# Antibody substitutions against a Streptomyces putative restriction endonuclease domain

The target is a putative restriction endonuclease domain-containing protein from Streptomyces.

Target sequence: MGGITMTAEPIAEPTPEPADERSGTRWPVPPPEGYTVDDLFTLPGLPPHTELIDGSLVLASPQRRFHNKMMELLVNGLRSTLPENLSVEREMTVVLDRRNGPEPDVSIVRAEVVSDFTQTRFQARDVLLAVEVVSPDSQARDHDSKPGKYAAAGIPHFWLVEMTEPN

Starting antibody Fv, numbered sequentially along each chain: VH: EVQLQESGPGLVKPGGSLSLSCAASGFTFSKYEMSWVRQTPERGLEWVAYINTFGYPAYAPSTVKGRFTVSRDNAKNTLYLQMNSLTSEDTAVYYCAAKKSFPFSGMVYWGQGTLVTVSS VL: DIQMTQSPASLSASVGDRVTITCRASENIAGLLAWYQQKPGKSPKLLVYNAKKLQEGVPSRFSGSGSGTDFSLTISSLQPEDFATYYCQHYLSFPWTFGSGTKLEIK

Modelled complex:
Amino acid sequence: MGGITMTAEPIAEPTPEPADERSGTRWPVPPPEGYTVDDLFTLPGLPPHTELIDGSLVLASPQRRFHNKMMELLVNGLRSTLPENLSVEREMTVVLDRRNGPEPDVSIVRAEVVSDFTQTRFQARDVLLAVEVVSPDSQARDHDSKPGKYAAAGIPHFWLVEMTEPN
Amino acid sequence: EVQLQESGPGLVKPGGSLSLSCAASGFTFSKYEMSWVRQTPERGLEWVAYINTFGYPAYAPSTVKGRFTVSRDNAKNTLYLQMNSLTSEDTAVYYCAAKKSFPFSGMVYWGQGTLVTVSS
Amino acid sequence: DIQMTQSPASLSASVGDRVTITCRASENIAGLLAWYQQKPGKSPKLLVYNAKKLQEGVPSRFSGSGSGTDFSLTISSLQPEDFATYYCQHYLSFPWTFGSGTKLEIK
């Protein structure tokens, strides 16, 4: 159960066969149906923030400092206005189904399903809002499929937050 | 001066189809999540369908799934409900309703309601 | 599906009384509960959202309380215009469901 992933970009980088399959960490050839959500949490050597989209592992690109600042503002703003029984979470995998485990930049979940620091994922039924913070110059198409996937899994609310030039 | 106005009442025979519309004014329609809610004296209020600002729907699964389709036209400020294969159990007053997606609230704007009657 | 159990089904009270209507969810709804008022022939009107937040324009004699699974709507001093049917509703996960209503009648 290994594989080649696409990046988070809308025109995903081709899923390269690792150019050198004989060195370093190599995941097994994916099953014919692709990877499952369990593979996100059992495959060795996956980079942080790897997502599973329609059975394909998608690696994250490095984030700009502006993205991180926007995340901080968004999280703080949401926490100041939410009911006590909801929790604002960053960069946690949300399990939509066996073939889909995206990692929204921000999610709002029921506080009762937030456990200790070893927790790795949330179930879609416990998620109220998924937020993606995207840049206008690189990531507009990444969000074309996610709103529908979140909706199909029963998540009521989805936001796309556009990164714009700072004033 | 917010207004939601459902299409006029409808009478249809069992197995028939009916399309409802809801015209919105007085608020930025494209920024509101929309729902259809129906009511009878016997069953009270029942959520039927929802559509988010991106046009992705959700449906009450055990009663209306597969027979009803909700849609919206943000350019025309109009919410729609297509109802097929109607039965007498679908007889109700149908409301359109609106809510903001944040800070997560109930439905703040409601239409006047329109009666749908499914009868021979 | 989350079931909303509302009680009592009906209630008689006098102007000036304090009344409390309850709503129980079959599972934790994280405080995502609204209260509506409906008068005969009218559409519902939002009173309280997120269990405790008073909707703009609603008189302060209305208040919501509760968390988790147990919620209440209280009217501290009934006015003649408060005789109506009251519904609770959760909006945590689909399907969203309403309680069966509490009819508040004049004694």

All structures and binding outcomes here are a model's in silico predictions, not measurements.

## The CDR-H3 and CDR-L3 side chains

The first design substituted heavy F104->W and was predicted to bind far worse than the parent sequence. F104 had rested against a largely hydrophobic patch of target L82, L86, I108, L128, L129 and H157. The larger indole may not have fitted with the loop as it stood, but the model gave no reliable pose to show this.

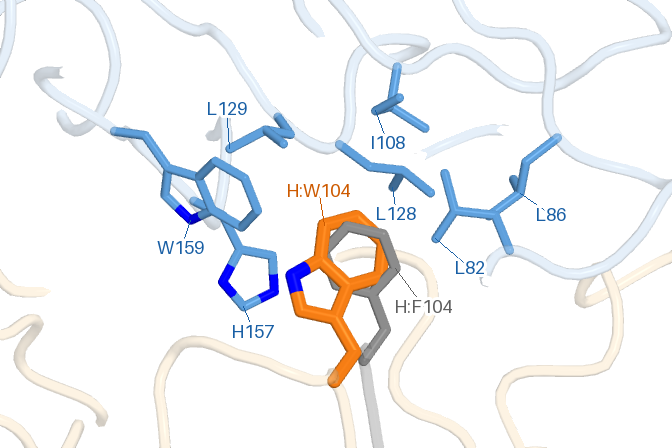
Heavy F104->W near target L82, L86, I108 and H157, with the old side chain gray, the new one orange and target residues blue. Throughout, dashed lines are the polar contacts of just the one model drawn; the text counts only contacts that most of the models share.

Light L92->I came out behind in the prediction. The leucine had lain against target R110 and L128, and the new placement was uncertain. Isoleucine is just as hydrophobic but branches nearer the backbone, so shape may have mattered.

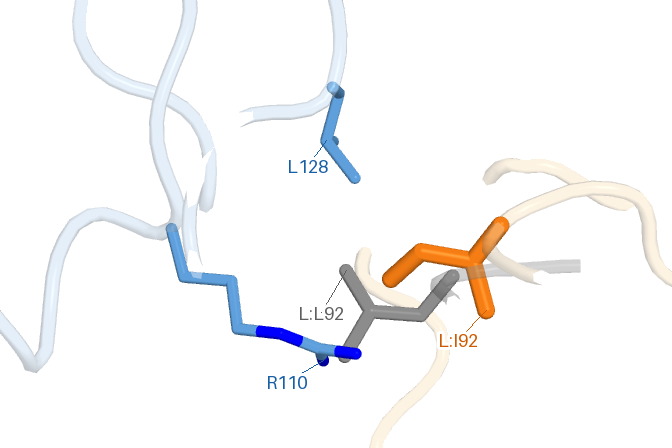
Light L92->I beside target R110 and L128.

With heavy F104->E, the modelled interaction became much weaker, and no dependable pose emerged. A carboxylate among the target leucines that F104 had touched would probably pay heavily for losing its surrounding water.

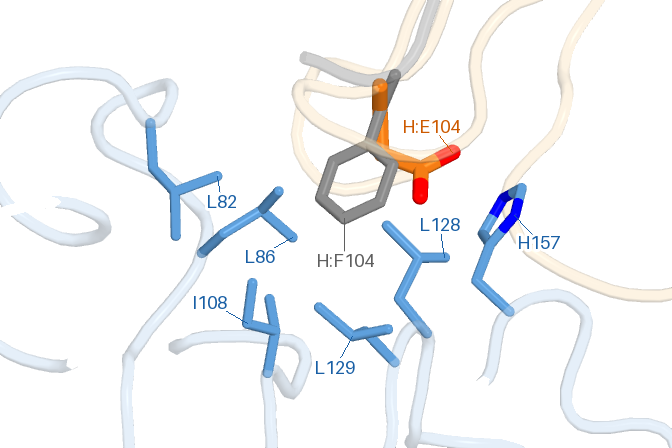
Heavy F104->E, overlaid on the parent's pose, near target L82, L86, I108 and L129.

## CDR-H2 and neighbouring CDR-H3

Heavy Y56->D made binding far less likely, by the model. The tyrosine had covered target P147, G148 and A151, small residues that offer a ring a place to lie. Short, charged aspartate probably could not cover them, though its position was unresolved.

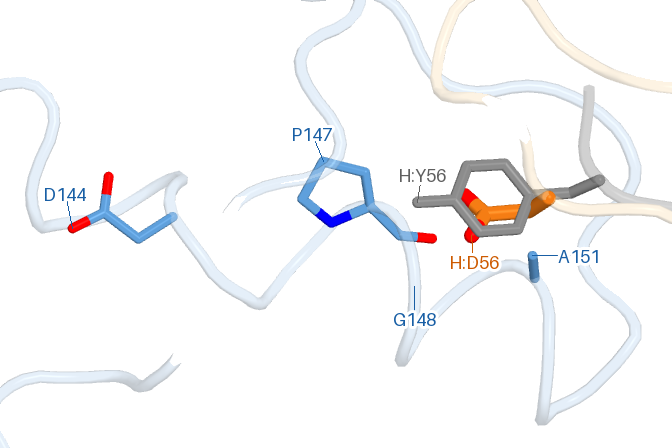
Heavy Y56->D near target D144, P147, G148 and A151.

Heavy Y56->H also fell far behind in the prediction, again without a trustworthy pose. Histidine kept a ring, but a smaller, more polar one, suggesting that this surface preferred tyrosine's broad face.

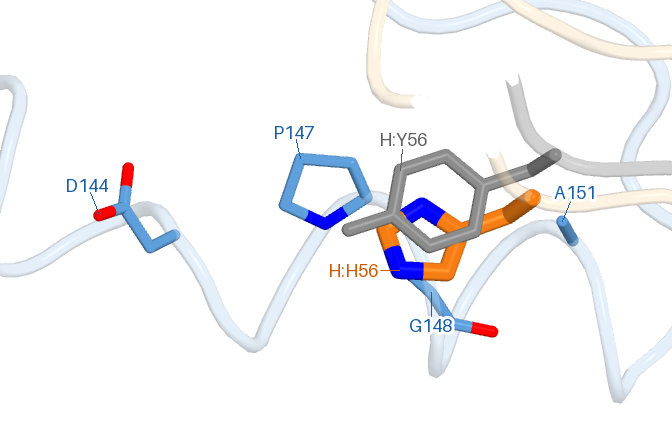
Heavy Y56->H near target D144, P147, G148 and A151.

The next design paired heavy Y56->N with heavy F102->I and was expected to bind much worse. It removed both the ring over target G148 and A151 and the ring against target L78, T81, L82 and W159. The model could not place it with confidence, and neither substitution could be blamed individually.

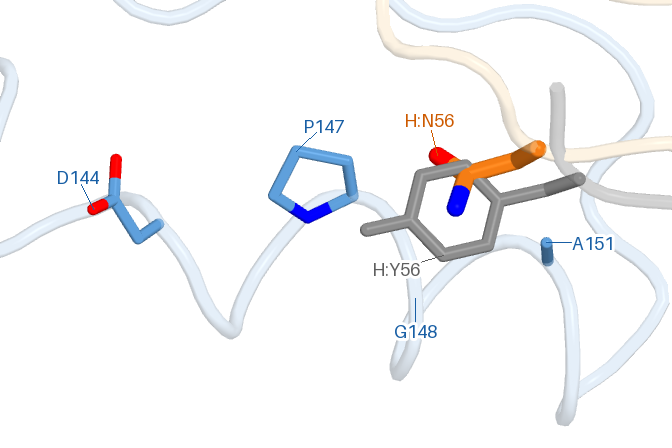
Heavy Y56->N near target D144, P147, G148 and A151.

## CDR-H3 and CDR-L1

Heavy F104->N was predicted to hurt badly. No clear pose resulted, but a small amide seemed a poor replacement for a phenyl ring on the hydrophobic patch around target L82 and L86.

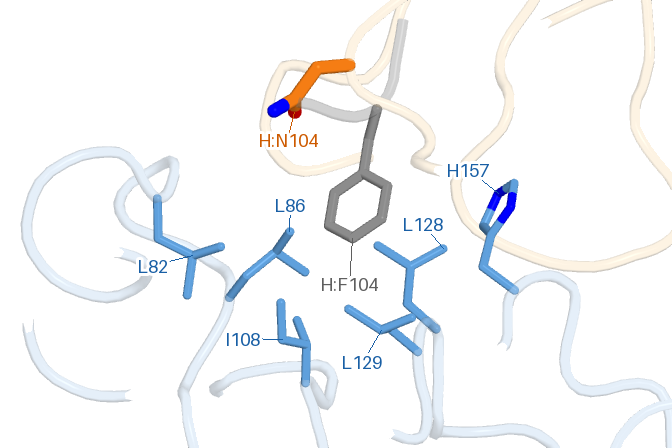
Heavy F104->N near target L82, L86, I108 and L129.

Light N28->D greatly weakened the modelled interaction. N28 had hydrogen-bonded to target E112 and, through its backbone, to target R110. Aspartate lacks the amide's hydrogen-bond donor and would set a negative charge beside E112, a plausible cause, although the new geometry was uncertain.

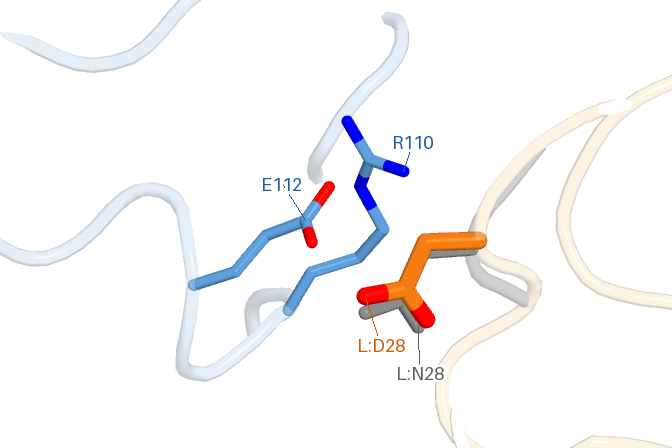
Light N28->D, overlaid on the parent's pose, beside target R110 and E112.

Heavy F104->Y together with light A30->W came out far behind in the prediction. One added a hydroxyl at the hydrophobic patch, and the other put a bulky ring where alanine had nestled against target N85 and R110. Either could have disturbed the fit, and there was no credible pose to tell them apart. The starting antibody remained the parent sequence.

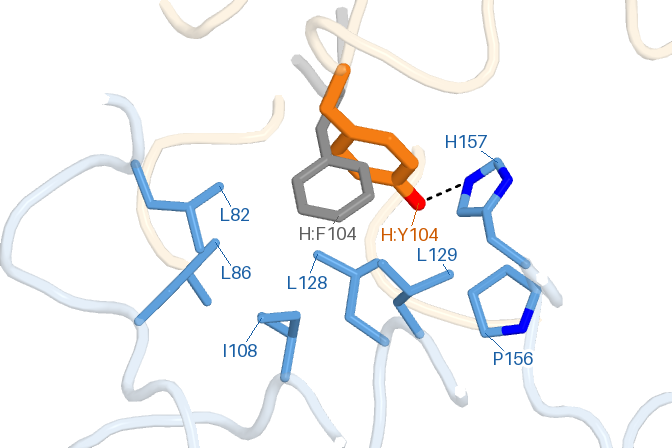
Heavy F104->Y near target L82, L86, I108 and H157.

## The target strand around W159

Heavy S101->N combined with heavy F102->L was predicted to bind better. S101 had made a hydrogen bond to target W159, whereas N101 bonded to the backbone of target F158 and used its own backbone to bond to W159. L102 kept the packing on W159 but gave up F102's contacts with target L78, T81 and L82. Nearby, heavy F104 gained target P83 and let go of L129 and H157.

Closer hydrogen bonding to the strand may have outweighed the lost packing, though the two substitutions were not tested separately. Both entered the parent sequence.

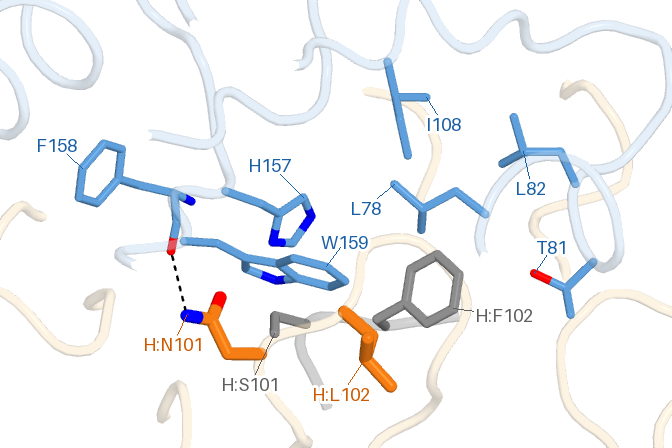
Heavy S101->N and F102->L near target L82, H157, F158 and W159.

## CDR-L3 and the charged edge

Light L92->R left predicted binding about the same. The arginine still leaned on target R110 but lost L128, gaining a salt bridge with target D126 and a hydrogen bond to the backbone of target R125. Heavy P103 also picked up target L86. Repulsion from the nearby positive charges of R110 and R125 may have cancelled these gains. The parent sequence kept L92.

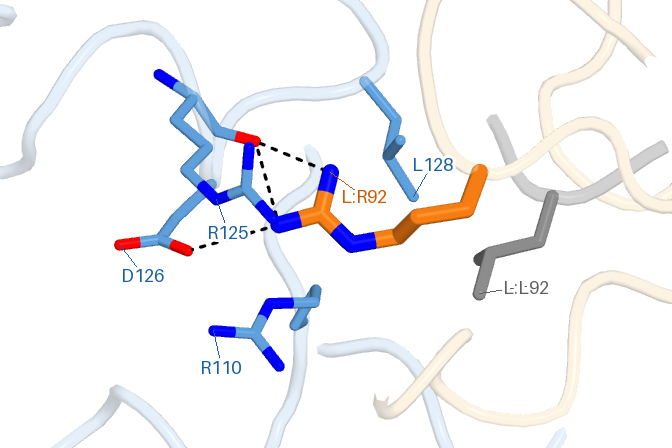
Light L92->R among target R110, R125, D126 and L128.

## The heavy chain around target P156 and H157

Heavy N52->M strengthened the modelled interaction. The asparagine had only grazed target A151 and P156, while methionine settled against P156, H157 and F158. Heavy N101 also gained a hydrogen bond to H157. A longer, flexible, nonpolar side chain apparently filled underused space, and M52 joined the parent sequence.

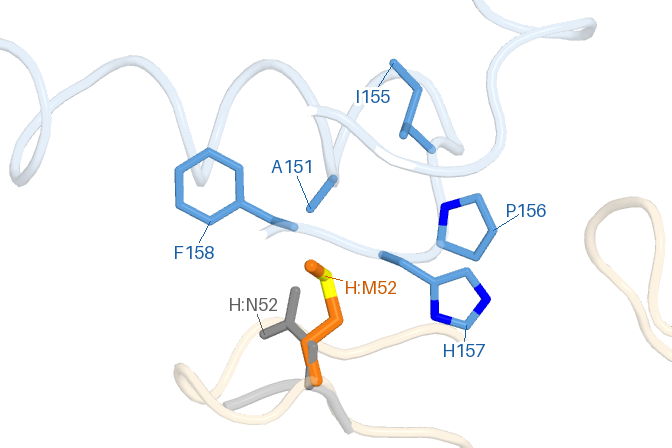
Heavy N52->M near target A151, P156, H157 and F158.

A design carrying heavy E33->Y and heavy Y50->S was far less likely to bind, by the model. E33 and Y50 had both hydrogen-bonded to target H157, and Y50 had also packed on target P156 and bonded to its backbone. Y33 still touched H157 and reached the backbones of P156 and F158, but S50 made no lasting contact.

The pose shifted, separating heavy M52 and N101 from H157, and heavy P103 from target I108. The new backbone bonds seemingly could not replace the network around H157, and the pair was dropped.

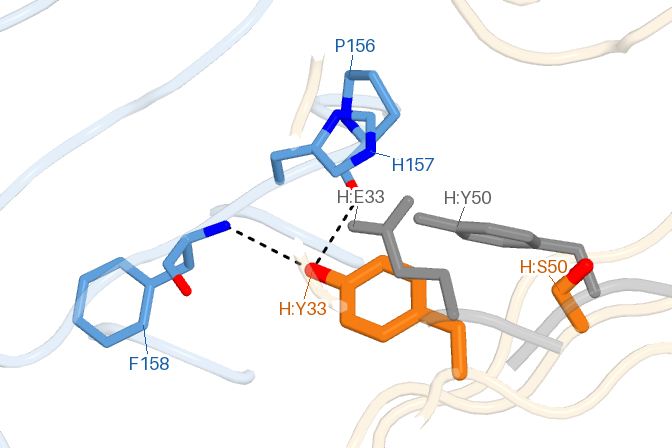
Heavy E33->Y and Y50->S near target P156, H157 and F158.

## CDR-H3 and the hydrophobic patch

Heavy F104->W, now made in the parent sequence carrying heavy M52, N101 and L102, came out ahead in the prediction and was kept. Here F104 had touched target L82, P83 and L86, and tryptophan retained these while adding T81 and I108.

The same substitution had been predicted to hurt badly in the starting antibody. Perhaps the smaller L102, having withdrawn from T81 and L82, left room for the indole, although no design isolated that effect.

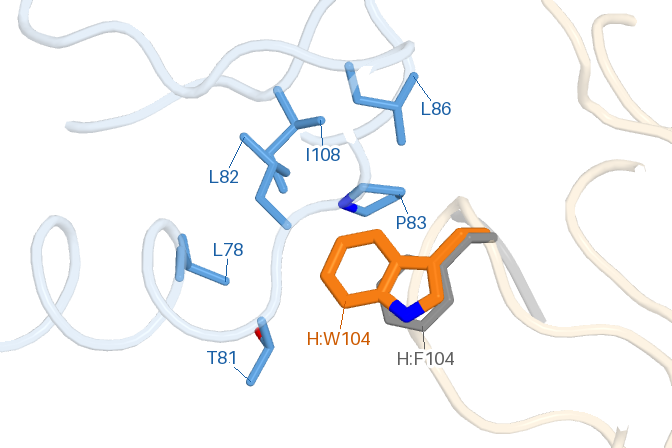
Heavy F104->W near target T81, L82, P83, L86 and I108.

## The whole interface

The best design carried heavy N52->M, S101->N, F102->L and F104->W. It was predicted to bind far better than the starting antibody, with a confidently modelled interface.

Final sequence: VH: EVQLQESGPGLVKPGGSLSLSCAASGFTFSKYEMSWVRQTPERGLEWVAYIMTFGYPAYAPSTVKGRFTVSRDNAKNTLYLQMNSLTSEDTAVYYCAAKKNLPWSGMVYWGQGTLVTVSS VL: DIQMTQSPASLSASVGDRVTITCRASENIAGLLAWYQQKPGKSPKLLVYNAKKLQEGVPSRFSGSGSGTDFSLTISSLQPEDFATYYCQHYLSFPWTFGSGTKLEIK

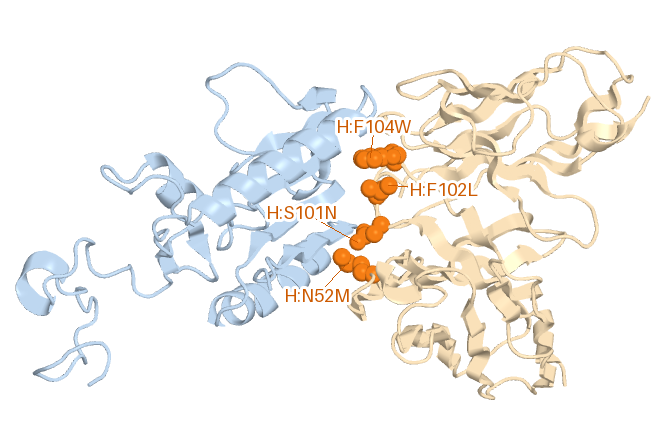
The final complex, with the target pale blue, the antibody pale orange and the substituted side chains as orange spheres.

The predictions favored a large aromatic at heavy 104 on the target patch around L82 and L86, with tryptophan preferred only after the other substitutions were in place. Along target P156 to W159, they favored nonpolar packing from heavy M52 and L102 alongside hydrogen bonds from heavy E33, Y50 and N101. They also favored tyrosine at heavy 56 over target G148 and A151, and a neutral amide at light 28 beside target E112. At light 92, leucine and arginine fared alike, and isoleucine worse.

By the model, the things to avoid were small polar or acidic residues at heavy 56 and 104, histidine at heavy 56, a negative charge facing target E112, and disruption of the bonds around target H157.